Target, a DUF3299 domain-containing protein from Rhodobacterales: MTSSLASPAFTRRRMLTLGSALALAPRVALAQSPRTIAWRDLIPEGVDYPEVVADGEIDVEADTWKPVWDENALQLNTRLEGELIRMPGFIIPLETRAGGITEFILAPFVGACIHVPPPPPNQLVYIKTDKPLQGTGLWTAIWVTGQLEISASSTELAEIGYRMTSPEIEIYEL

Starting minibinder: HHHFTREERRRMNRKKAEKLLPELLALIEELAKKDPKLAKQMENTLKFVDEFAAGQPPATWVNILQFAIKEAKKAIAQ

In silico complex, binder last:
């Protein structure tokens, strides 16, 4: 007869699905806002700015310099691990494709790693972006917004203590 | 050989930066006659670093100023 007209199991499934969708909305509303940080914040509180203690390896023909840092250069601010942050910097290209720069070092000042000694590892961020950068140059500053990761890496130009993958990037015209 | 302390190195580098800054500003003024956009970018870069890289040690400022002087001279010569 009409025994299947109002199945309780079917009605409960629809209500549970709607309830699940509503439960997710408050979680999205609680998403953290980016914290704006300065380059000094990448050095742990109470740790002094790293100092070069020896000239290290200078290659004039390759235009590279790998100084020997004191122990402060190895100190990373673990409070920032995985945090959504916003910070400014300059671009030192590592990988360029037809669509633009896809990998670069974010540095606290212009010309770092190329024409002057590199900053210490805790003052560099390795960035890989899925949105290639175009229209940038030596004097172009940018803002990056994304999750900061503690991730040591070694490049031809410098040792790097931090990483950020696929950040939002805003070109800041100086 | 005198082994400089951290504070002595910072003091020496601060004095060096204080000497380099007027040289850069003079070069930027000269550059502005030829390439006003680049001259403005150099001025804004110094302000940007000062604002957002606050607490950079004097040695970093010596590096920035030496680099900017080199680029300003190069741009003026072109």
């Amino acid at each position: 007869m009409t025994s299947s007209l109002a199945s309780p199991a079917f009605t409960r499934r629809r209500m549970l699905t709607l309830g699940s969708a509503l439960a997710l909305a408050p979680r999205v509303a609680l998403a953290q806002s980016p914290r704006t940080i300065a380059w000094r914040d990448l050095i742990p509180e109470g740790v002094d700015y790293p100092e070069v203690v020896a000239d290290g390896e200078i290659d004039v023909e390759a235009d590279t310099w790998k100084p020997v840092w004191d122990e402060n250069a190895l100190q990373l601010n673990t409070r920032l691990e995985g945090e959504l942050i916003r910070m400014p910097g300059f671009i030192i290209p590592l990988e360029t494709r037809a669509g633009g720069i896809t990998e670069f070092i974010l540095a606290p000042f212009v010309g770092a790693c190329i024409h002057v000694p590199p900053p210490p590892p805790n003052q560099l961020v390795y960035i890989k972006t899925d949105k290639p950068l175009q229209g940038t140059g030596l004097w172009t500053a940018i803002w990056v917004t994304g999750q900061l990761e503690i991730s040591a890496s070694s490049t031809e130009l410098a040792e790097i203590g931090y990483r950020m993958t696929s950040p939002e990037i805003e070109i800041y015209e100086l | 050989h005198h082994h400089f302390t951290r504070e002595e190195r910072r003091r020496m580098n601060r004095k060096k930066a204080e000497k380099l800054l007027p040289e850069l500003l003079a070069l930027i003024e000269e550059l502005a006659k030829k390439d006003p956009k680049l001259a403005k970018q150099m001025e804004n870069t110094l302000k940007f670093v000062d604002e957002f890289a606050a607490g950079q040690p004097p040695a970093t400022w010596v590096n920035i100023l030496q680099f900017a002087i080199k680029e300003a001279k190069k741009a003026i010569a072109q």

All structures and binding effects described here are computed predictions, not experimental measurements.

## Design 1: Asn63→Ala

Asn63→Ala, in the binder's third helix, leaves predicted binding about the same. Asparagine rests against the target's Val116 and Pro117, whereas alanine reaches only Val116, suggesting that the proline contact adds little. The starting design remains the running best.

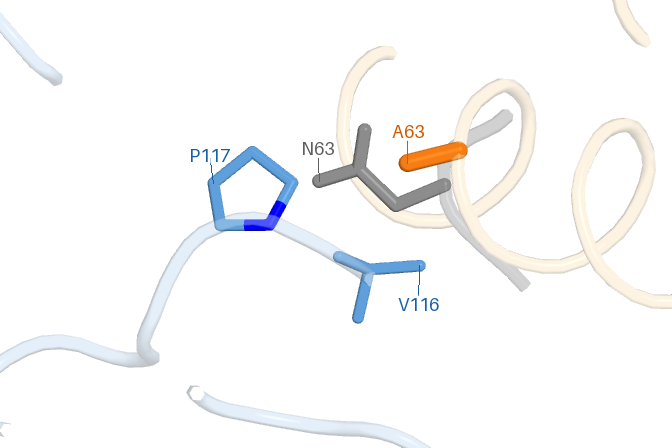
Asn63→Ala beside target Val116 and Pro117, with the old side chain gray, the new one orange and target residues blue. Each close-up shows one of several predicted models, with close polar atoms joined by dashes; some don't hold up in repeat predictions, and the text doesn't count them.

## Design 2: Phe52→Lys

Phe52→Lys, in the second helix, is expected to make little difference. Phenylalanine lies against target Pro88 and Trp143, and lysine retains only Trp143. That a charged chain can replace the ring suggests phenylalanine gains little from this site. The substitution is not kept.

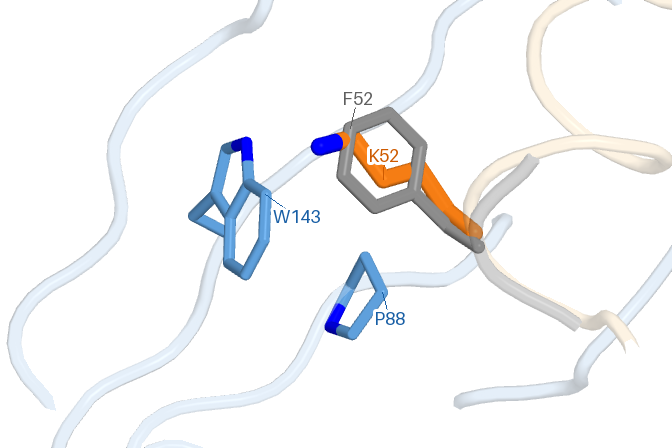
Phe52→Lys near target Pro88 and Trp143, with the old binder superimposed on the new pose.

## Design 3: Gln56→Leu

With Gln56→Leu, in the loop between the second and third helices, predicted binding is stronger. Glutamine touches target Tyr49 and hydrogen-bonds to it and to Gln123. Leucine gives up those bonds but nestles against both Tyr49 and Phe109. Covering these aromatic rings with hydrocarbon apparently outweighs the polar contacts, and this becomes the running best.

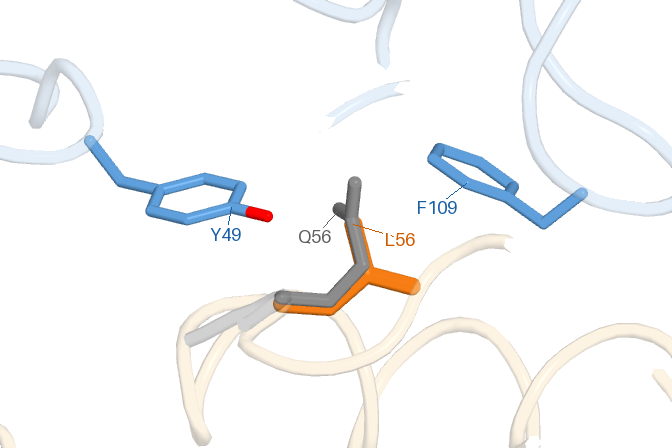
Gln56→Leu beside target Tyr49 and Phe109, with the old binder overlaid on the new pose.

## Design 4: Thr60→Val

Thr60→Val, in the third helix, is expected to hurt. Valine has nearly the shape of threonine, with a methyl in place of the hydroxyl, and both touch target Phe109. The contacts do not explain the loss. Threonine stays.

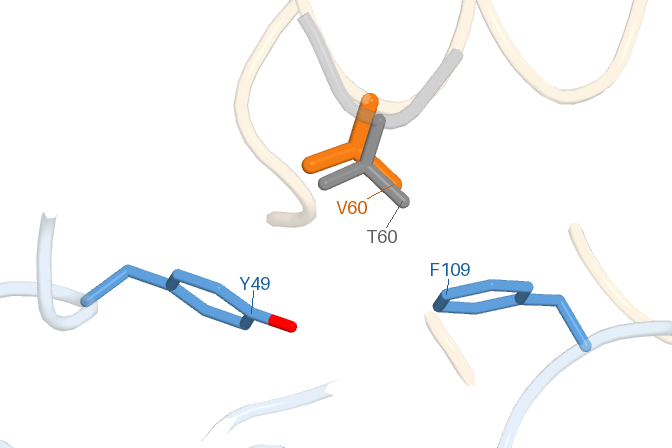
Thr60→Val with target Tyr49 and Phe109.

## Design 5: Asp50→Glu

After Asp50→Glu, the modelled interface is essentially unchanged. The substitution lengthens an acidic side chain in the second helix, but neither version makes a lasting contact with the target. The running best stands.

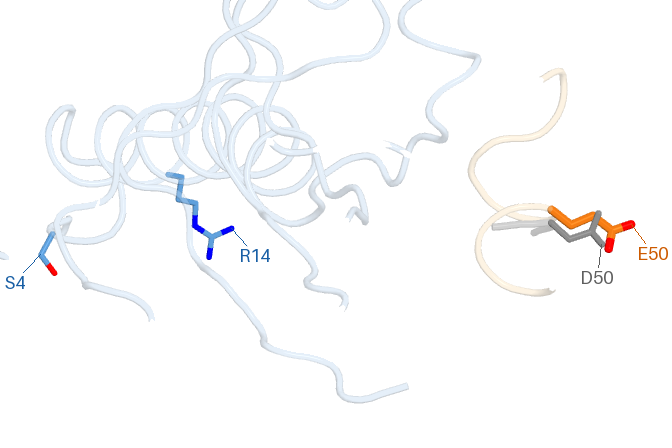
Asp50→Glu with target Ser4 and Arg14.

## Design 6: Glu18→Trp and Leu38→Val

Combining Glu18→Trp with Leu38→Val makes predicted binding weaker. Position 18, in the first helix, has no steady target contact in either form. In the second helix, Leu38 leans on target Trp139, which the shorter valine fails to reach, and binder Phe67 loses that tryptophan too. Uncovering Trp139 is a plausible cause, though the substitutions cannot be separated. Both are dropped.

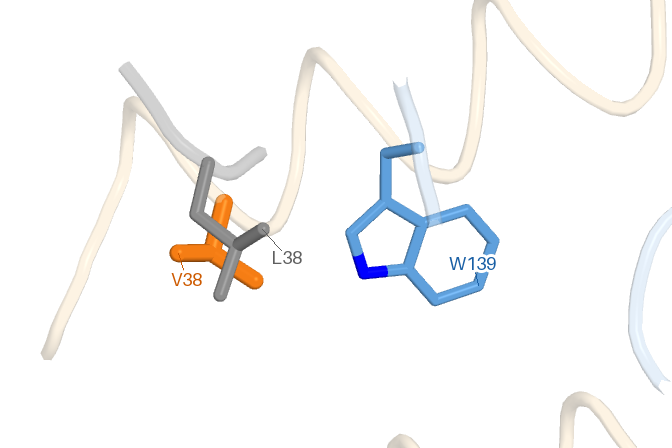
Leu38→Val beside target Trp139.

## Design 7: Asn44→Gln and Leu56→Met

Asn44→Gln and Leu56→Met together have no clear effect on predicted binding. In the second helix, glutamine touches target Leu174 and hydrogen-bonds to its backbone, just as asparagine does. Methionine preserves leucine's contacts with target Tyr49 and Phe109. Each replacement seems to supply similar chemistry, and neither is adopted.

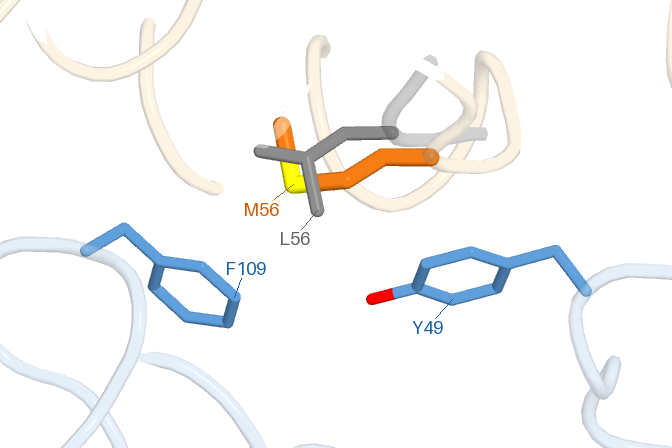
Leu56→Met beside target Tyr49 and Phe109.

## Design 8: Gln41→Glu and Phe52→Trp

With Gln41→Glu and Phe52→Trp, both in the second helix, the modelled interface improves greatly. Position 41 touches target Trp139 before and after. Tryptophan at 52 keeps phenylalanine's contacts with target Pro88 and Trp143, along with the backbone hydrogen bond to Trp39. Its larger indole also reaches Thr36, Ile37, Ala38 and Tyr172, and the residue gains a hydrogen bond to Tyr172.

Filling this site more completely is a likely explanation, although this design alone cannot apportion the credit. Both substitutions enter the running best.

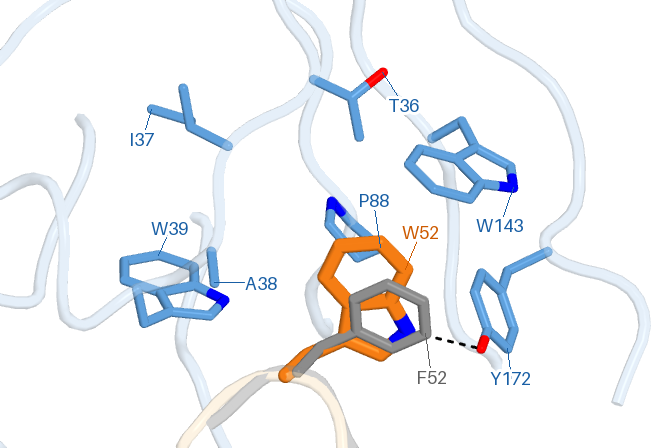
Phe52→Trp among target Thr36, Ile37, Ala38, Trp39, Pro88, Trp143 and Tyr172.

## Design 9: Arg6→His and Trp52→Leu

Predicted binding is far weaker with Arg6→His and Trp52→Leu. Arg6, in the first helix, forms salt bridges with target Glu51 and Asp70, whereas the shorter, mostly neutral histidine only grazes Glu51 and Val52. Leucine loses tryptophan's whole network and merely brushes target Trp39. Either loss could contribute, and the pair is discarded.

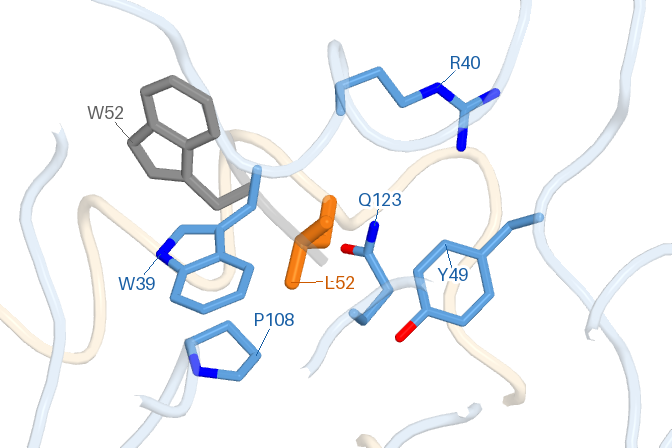
Trp52→Leu with target Trp39, Arg40, Tyr49, Pro108 and Gln123, the old binder superimposed on the new pose.

## Design 10: Asn44→His and Phe48→Asn

Asn44→His with Phe48→Asn is expected to hurt badly. Histidine still touches target Leu174. Phe48, a turn further along the second helix, covers target Pro88, Gly89, Phe90, Ala141, Tyr172 and Leu174, of which asparagine retains only Tyr172. Binder Trp52 trades Thr36, Ala38 and Trp143 for Gly89 and Phe90, as though sliding into the vacancy. A small polar group probably suits this largely nonpolar surface poorly, though the histidine may share responsibility. Neither is kept.

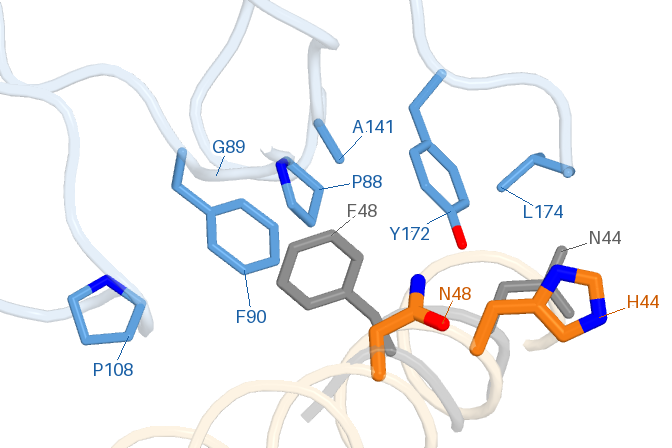
Phe48→Asn and Asn44→His with target Pro88, Gly89, Phe90, Pro108, Ala141, Tyr172 and Leu174.

## Design 11: Phe67→Trp

The modelled interface deteriorates with Phe67→Trp, in the third helix. Both rings contact target Val110, Val116, Leu138 and Trp139, but tryptophan misses His115, and binder Asn63 loses target Pro117. The extra bulk finds no new partner, suggesting that phenylalanine already fits this site. It is retained.

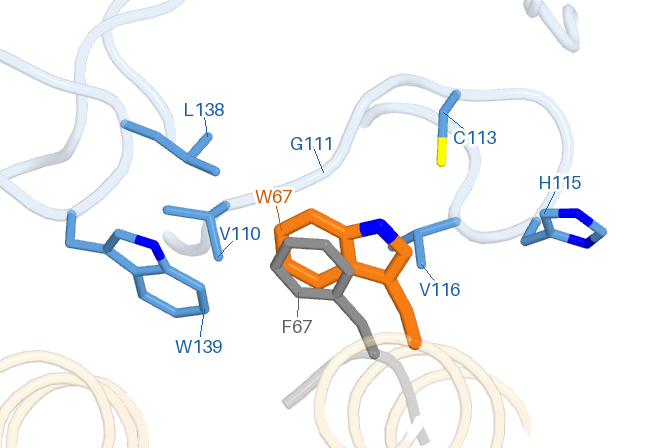
Phe67→Trp among target Val110, Gly111, Cys113, His115, Val116, Leu138 and Trp139.

## Design 12: Leu56→Lys

Leu56→Lys makes predicted binding much weaker. Lysine keeps target Tyr49 but loses Phe109, which leucine and methionine both reach. Nearby, binder Trp52 loses target Thr36, Trp143 and its backbone bond to Trp39. A charge beside this aromatic patch may unsettle the neighbouring site as well. Leucine stays.

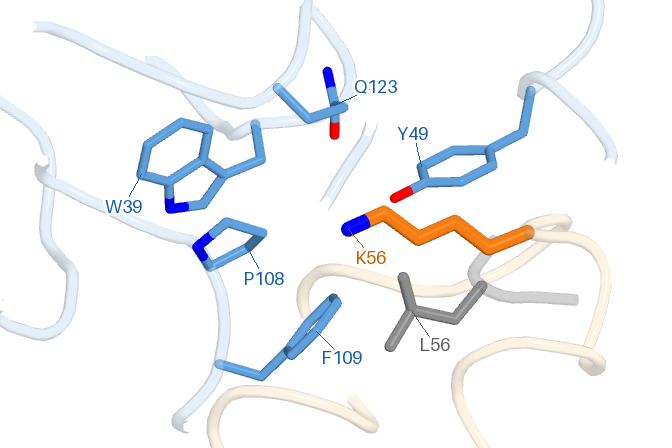
Leu56→Lys with target Trp39, Tyr49, Pro108, Phe109 and Gln123.

## Design 13: Glu51→Ala and Ala53→Gly

Trimming the binder with Glu51→Ala and Ala53→Gly is expected to hurt. Alanine at 51 loses only a faint contact with target Tyr172. In the loop, Ala53 rests on target Trp39, while glycine only skims Trp39 and Arg40. Binder Ala54 picks up Trp39, Arg40 and Tyr49, so the more flexible loop may be rearranging. Neither substitution is tested alone, and neither is carried forward.

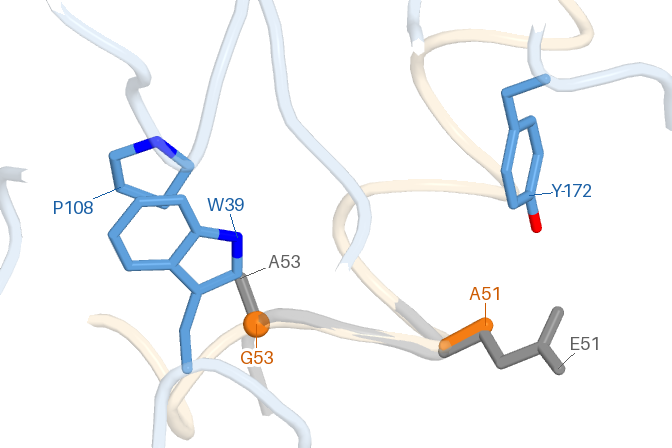
Ala53→Gly and Glu51→Ala with target Trp39, Pro108 and Tyr172.

## Design 14: Trp52→Tyr

With Trp52→Tyr, the modelled interface deteriorates sharply. Tyrosine keeps target Pro88, Trp143 and the backbone bond to Trp39, but loses Thr36, Ile37, Ala38 and Tyr172, including the hydrogen bond to the last. Binder Ala53 also leaves Trp39. This lone substitution shows that tryptophan itself matters in the model, probably because a single ring cannot span the site. The running best is unchanged.

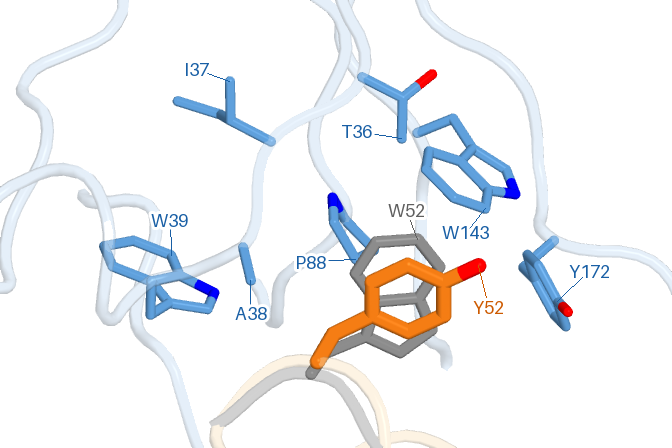
Trp52→Tyr among target Thr36, Ile37, Ala38, Trp39, Pro88, Trp143 and Tyr172.

## Design 15: Trp52→Phe and Phe67→Tyr

Pairing Trp52→Phe with Phe67→Tyr leaves predicted binding far weaker. Phe52 touches target Pro88, Trp143 and Tyr172, but lacks the reach to Thr36, Ile37 and Ala38 and the hydrogen bond to Tyr172. Tyr67, with its added hydroxyl, loses target His115 and Leu138. Both sites appear less well fitted, in unknown proportion, and the pair is set aside.

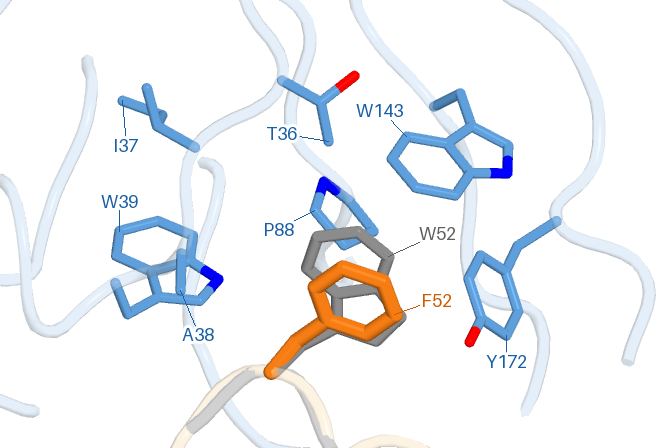
Trp52→Phe among target Thr36, Ile37, Ala38, Trp39, Pro88, Trp143 and Tyr172.

## Design 16: Thr45→His

Thr45→His, in the second helix, is expected to help. Threonine touches target Phe90 and Trp139. Histidine keeps both, extends to Phe109 and Val110, and hydrogen-bonds to the Val110 backbone. Elsewhere, binder Lys47 gains target Leu174 and binder Val49 loses Phe109. The imidazole seems well matched here, offering a flat face to aromatic neighbours and a polar edge to the backbone. This becomes the running best.

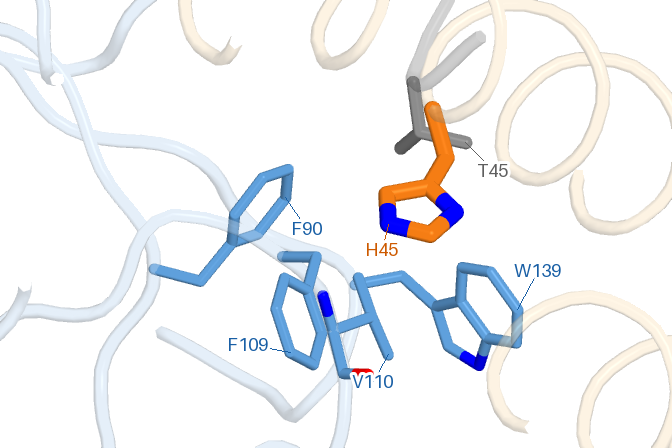
Thr45→His with target Phe90, Phe109, Val110 and Trp139.

## Design 17: Met42→Phe

Predicted binding holds about level with Met42→Phe, also in the second helix. Both side chains lie against target Trp139, but with phenylalanine present binder Leu38 loses its contact there. The ring may simply redistribute the packing. Methionine stays.

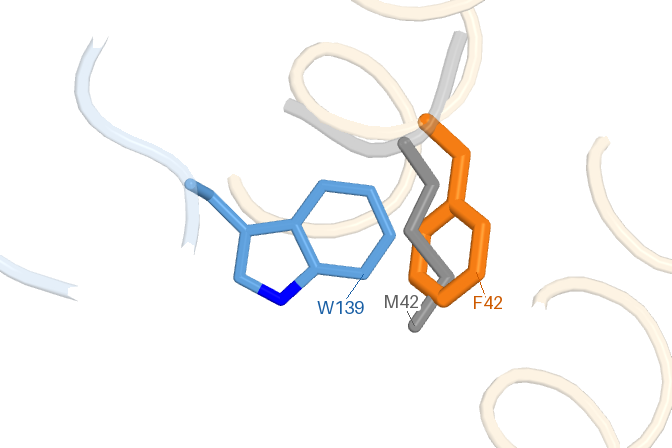
Met42→Phe beside target Trp139.

## What the predictions favor

Design 16 is the best overall. It carries Gln41→Glu, Thr45→His, Phe52→Trp and Gln56→Leu, and its predicted binding is far stronger than that of the starting design.

Final sequence: HHHFTREERRRMNRKKAEKLLPELLALIEELAKKDPKLAKEMENHLKFVDEWAAGLPPATWVNILQFAIKEAKKAIAQ

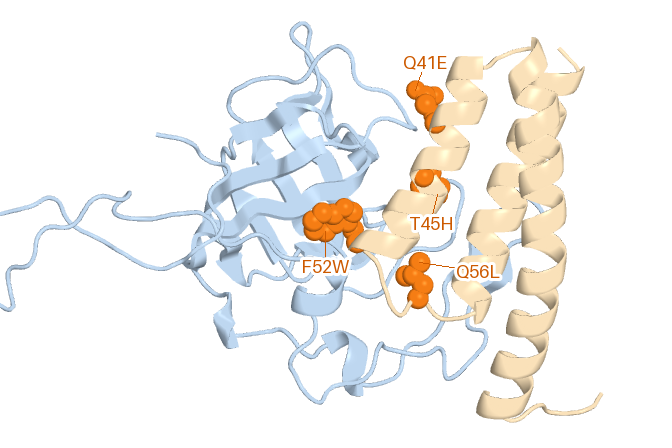
The final complex, with the target pale blue, the binder pale orange and side chains that differ from the start shown as orange spheres.

The predictions favor a largely nonpolar binding face with well-placed hydrogen bonds. Binder position 52 wants tryptophan, spanning target Thr36, Ile37, Ala38, Pro88, Trp143 and Tyr172. Position 45 favors histidine, which fits among aromatic rings and bonds to the target's Val110 backbone. Position 56 wants a hydrophobic chain, leucine or possibly methionine, against target Tyr49 and Phe109. Position 67 prefers phenylalanine beside target His115 and Leu138.

Paired substitutions give less certain support for keeping binder Phe48 over target Pro88 and Phe90, Leu38 against target Trp139, Ala53 in the loop, and Arg6 opposite the target's acidic Glu51 and Asp70. The contribution of binder Glu41 remains unresolved.

The models argue against smaller side chains in place of binder Trp52, lysine at 56, tryptophan at 67 and valine at 60. Added bulk or hydrophobicity is not enough in itself: the predicted gains come with side chains that reach more of the target while leaving the main neighbouring contacts in place.